The target is a DinB-like domain-containing protein from Chloroflexota.

Target sequence: MNAQIQEFWNLNRMYVQLRDELMLALSDQDLSYSPGGDNPSLGELCRELGETQYAYAQSFKTFEVDFSYRTNDDGYLTSVAKLQAWYTQLDAELEAALEAVTDDDVANKQMERGGYQVPVHISLDILREALLIFYGKVSVYAKAMGLPLTQTWQDWIG

Starting minibinder sequence: MSRRERLRRALRRLKAEIRREALRYIVKNPEPEDVEEVKREAAAGFREKLREIFPEDDPELQEEVYERFVRRFDGWIDEQAEVIREIREERRR

Here is the predicted structure of the unmutated complex.
């Protein structure tokens, strides 16, 4: 793995631990919660996170992010077990995609993002930001639901 | 914190660690024979660590905790492996 990508990957595993801790705190019934208005359900947020990670993993093979990617599987809206398996598979797919990125790709390629381009390492930073935005949204849902999140969650997200 | 509460936290942490490690393995090796190997390894690892947590406690309680873990883990890992196999099938054309 390229050294810059390896540094991202090592740090990313620490952040992803919060996603996994969230899955341990959820019941299937919790996934239907929404604070109302145009806000998605918690299950929809969780599915969107997985779709985002999939799109980014594919982009490290093609050097274009497909922002239109959507799964057709509504099982992710109602099953925590299915989300856990999917996320673990997505992590392996992302790792494999990042292992295939060469030093030349990092130095010389741009990631196409639907009308503008960024260096590969910036696209990695944007993927991490999507995860942090997800945690920011979930923190609000979890407080409204009284969900018992860990002390680590409270220390990192608030 | 009470001895009972420390024990519950230790068990919860141990179970979570075993499940996480097992899930990472079956993502790459989801076939039934690999899943059965993971079950054996998880059961053995849990029993060994359980002895460290309960060095002087009632062996009858230890066996009850062990049997409950194995039963729940086996059901859980089978469900996870099925989902992973389904995802792999969808990715094939």
């Amino acid at each position: 793995m390229n050294a810059q990508i390896q540094e991202f990957w090592n740090l990313n595993r620490m952040y992803v631990q919060l996603r996994d801790e969230l899955m341990l705190a959820l019941s299937d019934q919790d996934l239907s919660y929404s604070p109302g208005g145009d806000n998605p359900s918690l299950g929809e947020l969780c599915r969107e996170l997985g779709e985002t990670q999939y799109a980014y993993a594919q982009s490290f093979k093609t050097f274009e992010v497909d922002f239109s990617y959507r799964t057709n599987d509504d099982g992710y809206l109602t099953s925590v077990a299915k989300l856990q398996a999917w996320y673990t598979q997505l992590d392996a797919e992302l790792e494999a995609a990042l292992e295939a990125v060469t030093d030349d790709d990092v130095a010389n390629k741009q990631m196409e993002r639907g009308g503008y381009q960024v260096p590969v390492h910036i696209s990695l930073d944007i993927l991490r930001e999507a995860l942090l935005i997800f945690y920011g949204k979930v923190s609000v849902y979890a407080k409204a639901m009284g969900l018992p999140l860990t002390q680590t969650w409270q220390d990192w997200i608030g | 914190m009470s001895r009972r509460e420390r024990l519950r936290r230790a068990l919860r942490r141990l179970k979570a660690e075993i499940r996480r490690e097992a899930l990472r393995y079956i993502v790459k090796n989801p076939e039934p024979e690999d899943v059965e190997e993971v079950k054996r390894e998880a059961a053995a690892g849990f029993r060994e660590k359980l002895r460290e947590i309960f060095p002087e406690d009632d062996p009858e309680l230890q066996e009850e905790v062990y049997e409950r873990f194995v039963r729940r883990f086996d059901g859980w890992i089978d469900e996870q492996a099925e989902v992973i196999r389904e995802i792999r099938e969808e990715r094939r054309r």

All structures and binding effects here are computed predictions, and none has been measured.

The first step introduces E86L into the binder's helix 3, and predicted binding declines. The swap trades a negative charge for a hydrophobic side chain, but neither version has a reliable placement on the target, so contacts cannot explain the decline. The starting sequence remains the working design.

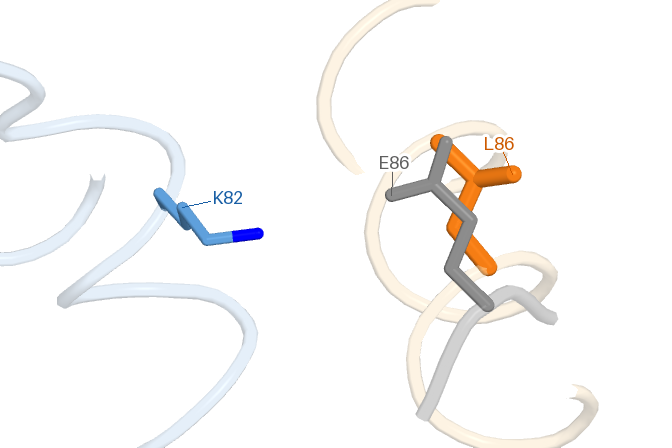
E86L near target K82, with the old side chain gray, the new one orange and target residues blue. Each close-up shows one of several predicted models, with close polar atoms joined by dashes; the description keeps to bonds found in a majority of the models.

Relative to the working design, R24G in helix 1 weakens the modelled association. Glycine removes a long, positive side chain and tends to destabilize helices, which may be the cost here. The binder still has no settled position.

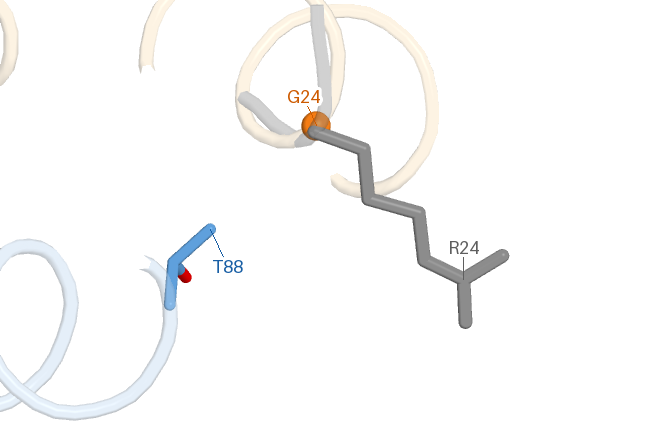
R24G beside target T88.

For the variant with Q80I and I84D, both in helix 3, predicted binding seems lower than for the working design. One site becomes hydrophobic while the other becomes charged. With no dependable interface to inspect, their effects cannot be separated.

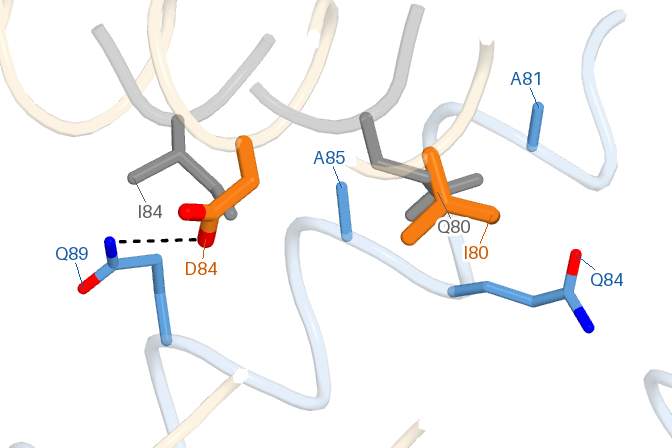
Q80I and I84D with target A81, Q84, A85 and Q89.

Bearing I84V and R91L in helix 3, the binder is expected to bind less strongly. The first swap trims a hydrophobic side chain and the second removes a positive charge. Docking remains uncertain, and neither is kept.

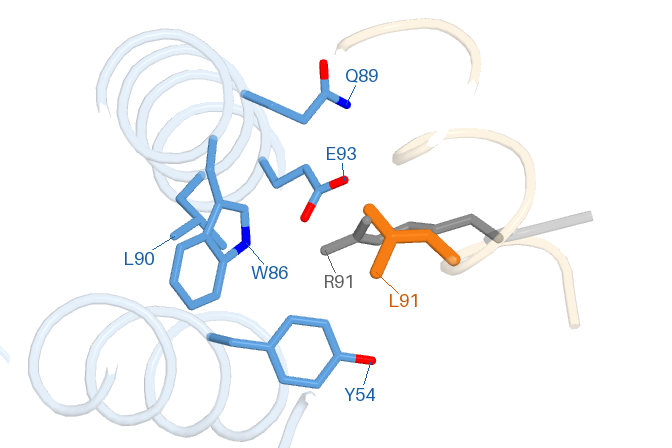
R91L among target Y54, W86, Q89, L90 and E93.

When E79I and I87L enter helix 3, computed binding declines. An acid gives way to a hydrophobic residue, and an isoleucine to its differently branched isomer. No trustworthy contacts emerge to show which matters.

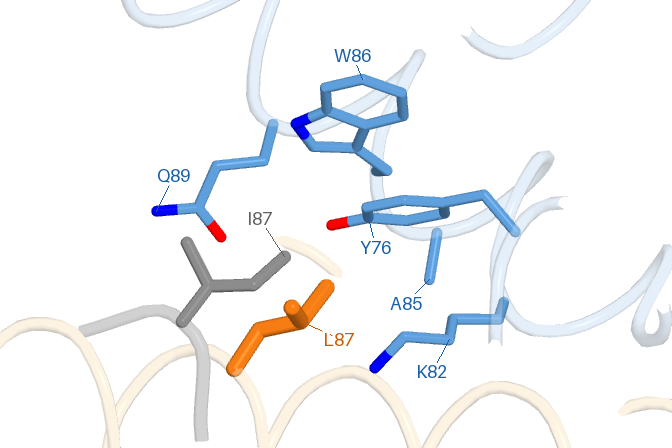
I87L with target Y76, K82, A85, W86 and Q89.

Relative to the working design, V83W with I87V weakens the predicted association. Helix 3 gains a large ring at one site and loses a carbon a turn later, yet the binder finds no definite place on the target.

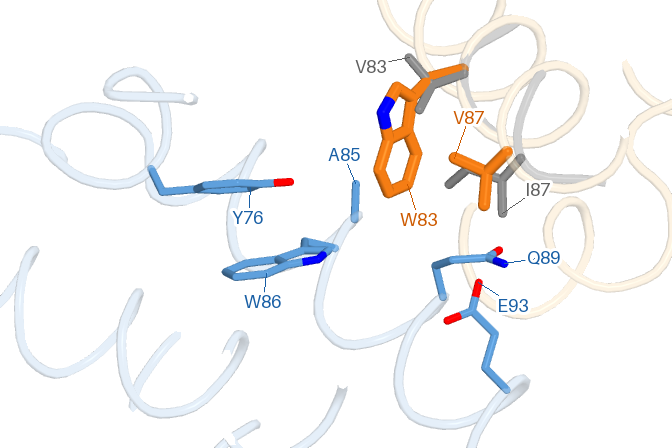
V83W and I87V with target Y76, A85, W86, Q89 and E93.

Modelled binding for R91L alone seems lower than for the working design. Replacing this arginine is therefore unfavorable even without I84V, although the uncertain placement leaves the reason open.

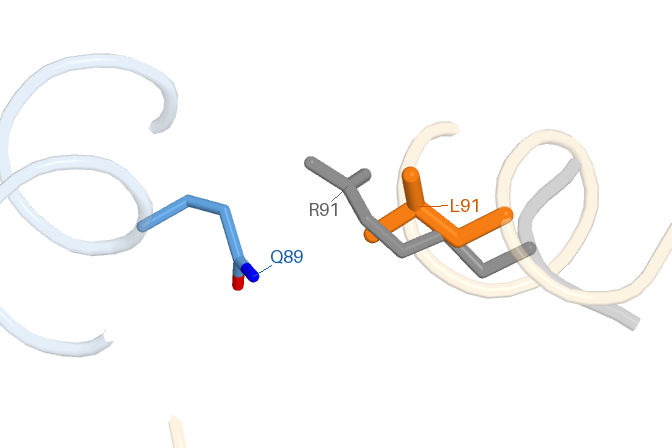
R91L near target Q89.

Bearing I84A, the binder is predicted to bind less strongly. Alanine suits a helix but gives up most of isoleucine's hydrophobic surface. Again there is no reliable complex to interpret.

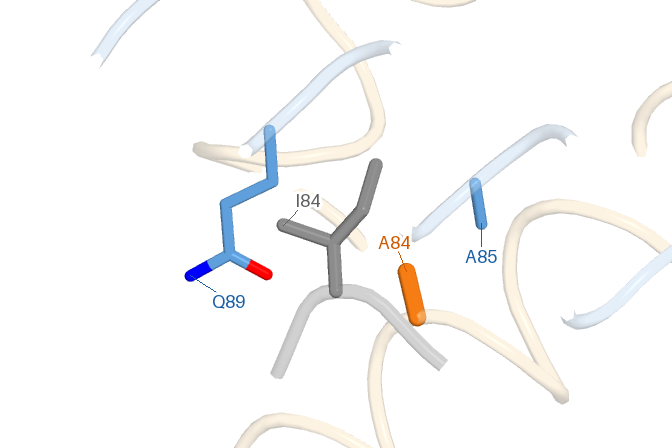
I84A beside target A85 and Q89.

When I84Y is introduced, expected binding declines, and the docking stays unresolved. Both a smaller and a larger side chain have now fared worse here. Isoleucine may suit the binder's own packing, though no contact establishes this.

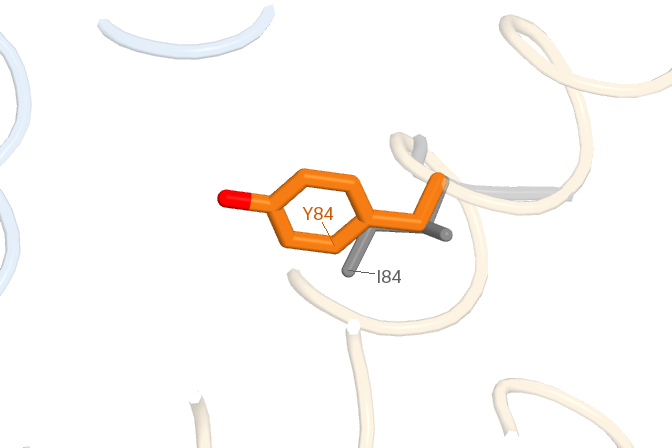
I84Y, with no target residue close enough to draw.

Relative to the working design, E79A with V83W weakens the computed association. Removing an acid and adding a ring leaves the binder without a clear position. Both variants containing W83 have fared worse, but each includes another swap, so the working design's valine has not been compared with tryptophan alone.

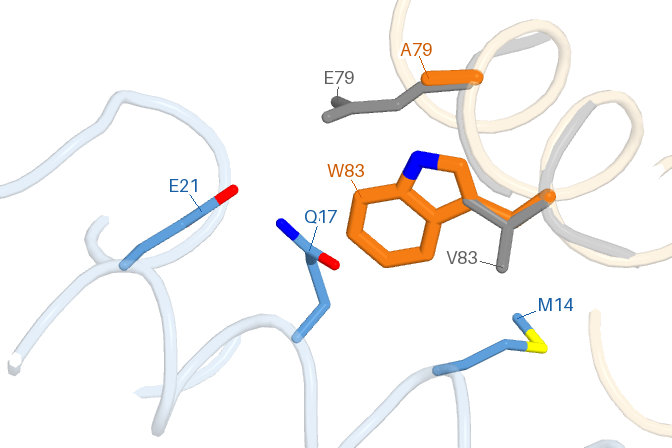
E79A and V83W with target M14, Q17 and E21.

Predicted binding for Q80V, in helix 3, seems higher than for the working design. Where the glutamine version had no credible placement, the binder now settles with V80 against target A81 and A85. These alanines offer a small nonpolar patch, which a compact valine can plausibly cover without burying a polar group. The similar Q80I came with I84D, which may have masked any benefit. Q80V joins the working design.

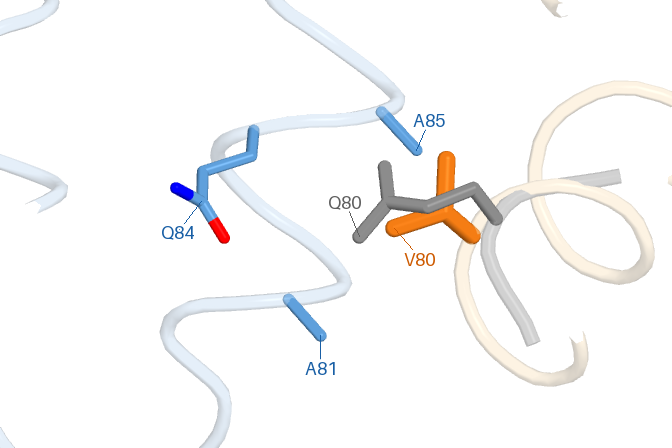
Q80V with target A81, Q84 and A85.

Bearing R12N and V27F in helix 1, the binder is expected to bind more strongly. Position 12 makes no lasting contact with the target before or after. At position 27, valine reached target T88, whereas the larger phenylalanine ring also spreads over Q89 and A92. Binder I87 picks up target Q89, while V80 lets go of target A85. The ring's wider coverage is a plausible explanation, but neither swap is tested alone. Both are carried forward.

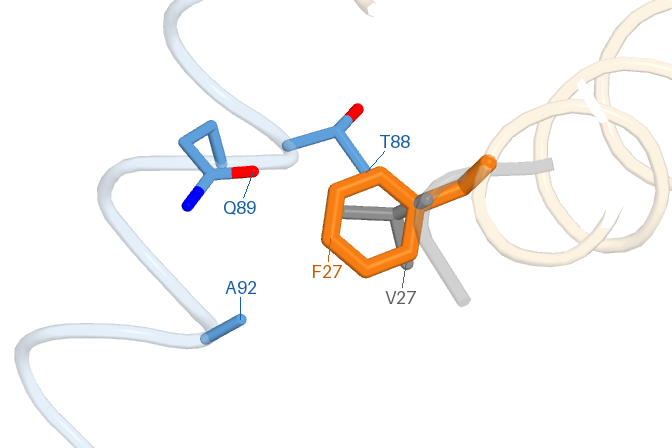
V27F with target T88, Q89 and A92.

When V83A is introduced into helix 3, predicted binding improves. Valine rested against target K82 and A85, and alanine retains only K82. Meanwhile binder E86 forms a salt bridge with that lysine. Two potentially repulsive pairs also appear: binder E79 near target D28, and binder E90 near target D73. The smaller side chain may let the helix sit more favorably, a reading consistent with the results for bulky W83. The working design takes on V83A.

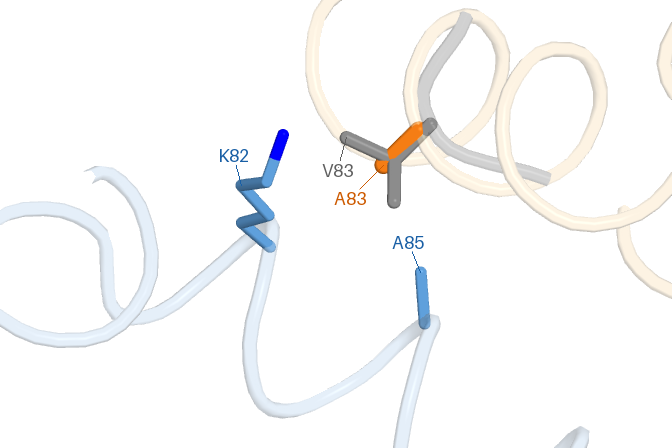
V83A beside target K82 and A85.

Relative to the working design, A16V with L23I in helix 1 strengthens the modelled association. Binder A16 only grazed target L24, but valine presses against Q17, D20 and L24. Likewise, binder L23 merely brushed target Q84 and T88, whereas isoleucine nestles against Q84, A85 and T88. Both new residues branch close to the backbone, which may help fill the space between the helices.

The binder also shifts. Its E5 meets target Q151, and its R9 and R20 form salt bridges with target D155 and D20, respectively. In exchange, binder R20 leaves target L24, and F27 leaves target T88 and A92. Both swaps are kept, and the credit belongs to the pair.

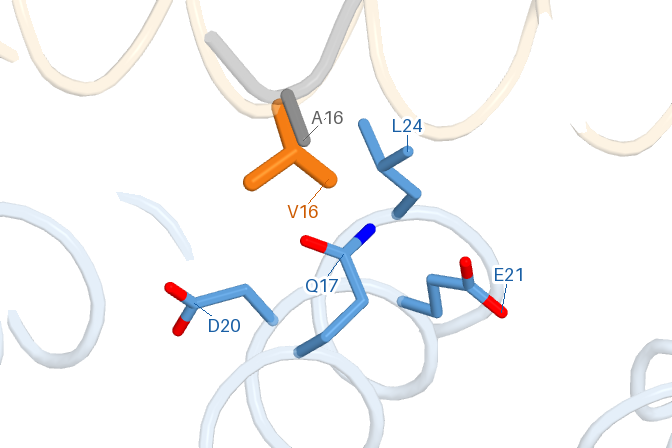
A16V with target Q17, D20, E21 and L24.

Computed binding for K15T, in helix 1, seems far lower than for the working design. The lysine only skimmed target L24, and threonine has no persistent partner. That small local loss hardly explains the result, but the whole binder moves. Its E5, R9 and V16 lose target Q151, D155 and Q17, respectively, while F27 returns to target T88 and A92, and I87 to target Q89. Threonine's lower helix propensity might contribute. The binder keeps K15.

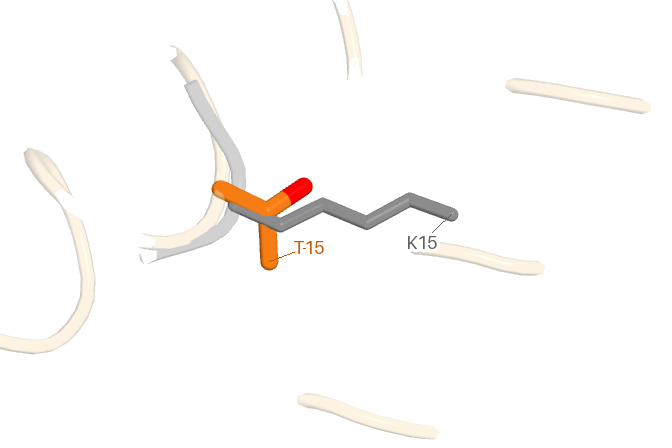
K15T, with no target residue close enough to draw.

Bearing L11V in helix 1 and D74S in helix 3, the binder is predicted to bind far less strongly. Neither position holds a steady contact with the target, before or after. Yet the binder slips much as it did with K15T, losing the same links to target Q151, D155 and Q17. An indirect effect on the binder's shape is possible, but the contacts do not identify a cause. Both swaps are dropped.

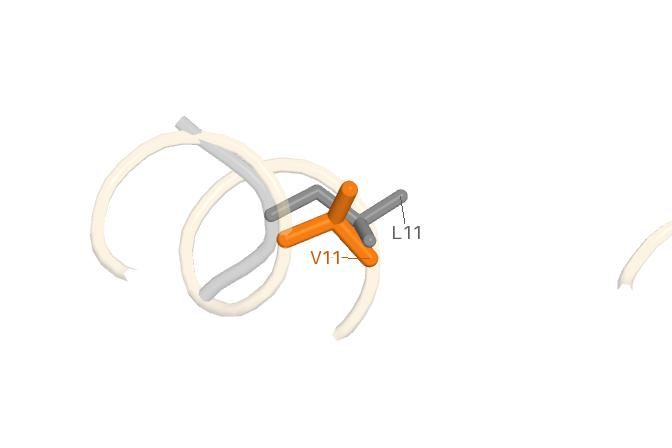
L11V, with no target residue close enough to draw.

When E5Q and L11V are introduced into helix 1, expected binding declines sharply. The neutral glutamine loses the glutamate's contact with target Q151, and position 11 still has no regular partner. The binder shifts, breaking the bridge from its R9 to target D155 and pulling V16 off target Q17 and D20. Its F27 and I87 regain their earlier contacts, evidently without compensating. L11V is common to this step and the previous one, making it a suspect, though it is never isolated. Neither swap is kept.

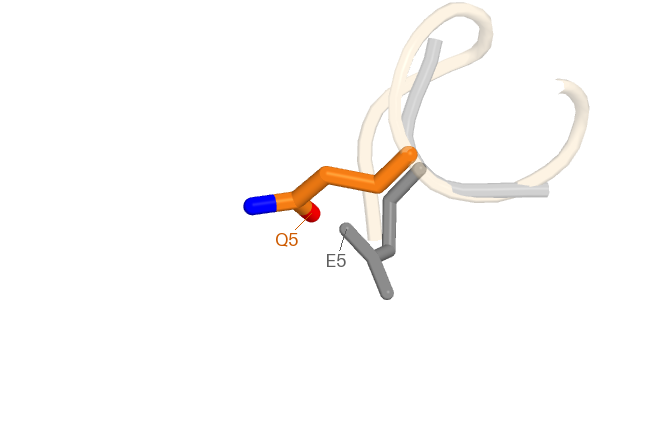
E5Q, with no target residue close enough to draw.

Relative to the working design, V80E in helix 3 greatly weakens the predicted association. Valine lay against target A81, and with glutamate the binder no longer docks reliably at all. An alanine cannot offset a buried charge, so this result, like that for the original glutamine, suggests the site needs a nonpolar side chain.

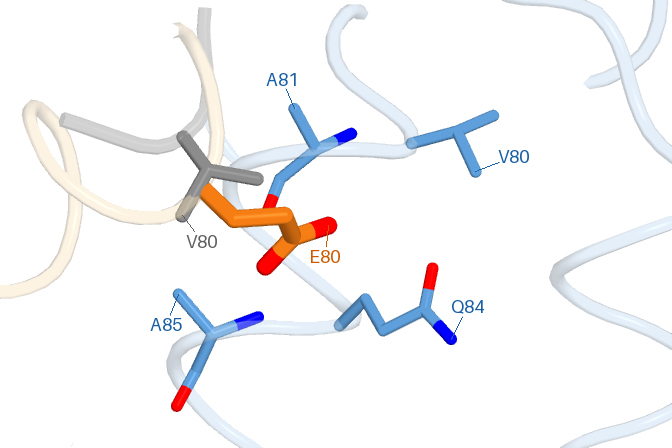
Binder V80E with the target's V80, A81, Q84 and A85.

The best design overall carries R12N, A16V, L23I, V27F, Q80V and V83A. It is predicted to bind far better than the start, with a confidently modelled interface.

Final sequence: MSRRERLRRALNRLKVEIRREAIRYIFKNPEPEDVEEVKREAAAGFREKLREIFPEDDPELQEEVYERFVRRFDGWIDEVAEAIREIREERRR

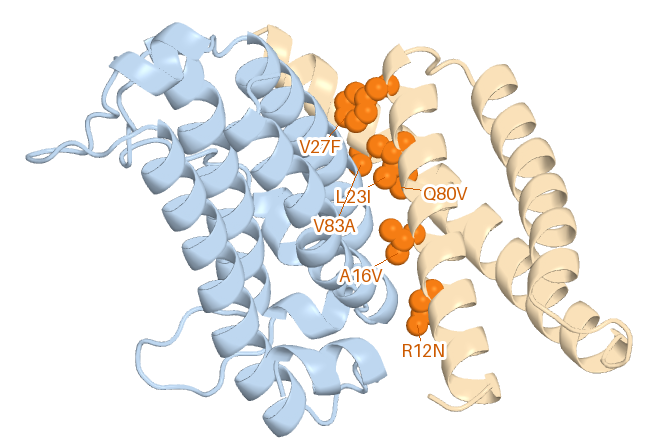
The final complex, with the target pale blue, the binder pale orange and the changed side chains as orange spheres.

For this target, the predictions favor nonpolar packing from binder helices 1 and 3. The clearest preferences are a compact hydrophobic residue at binder position 80, against target A81, and a small one at 83, against target K82. Branched V16 covers target Q17, D20 and L24, while I23 covers target Q84, A85 and T88, and aromatic F27 lies on target A85 and Q89. Support for these three comes from paired swaps. Binder I87 adds packing on target K82, A85 and W86, and W76 both packs against and hydrogen-bonds to target Q84. Binder E5, N12 and R19 rest on target Q151, E21 and L24, respectively.

Around this packing, the models favor complementary charges: binder R9 with target D155, R20 with target D20, R91 with target E93, and E86 with target K82. Binder E79 and E90 remain near target acids, and whether relieving that repulsion would help is untested in this arrangement. The predictions argue against glutamine or glutamate at binder position 80, added bulk at 83, and replacing I84. They also favor keeping K15 and probably L11, since swaps at sites with little target contact can accompany a shift of the whole interface.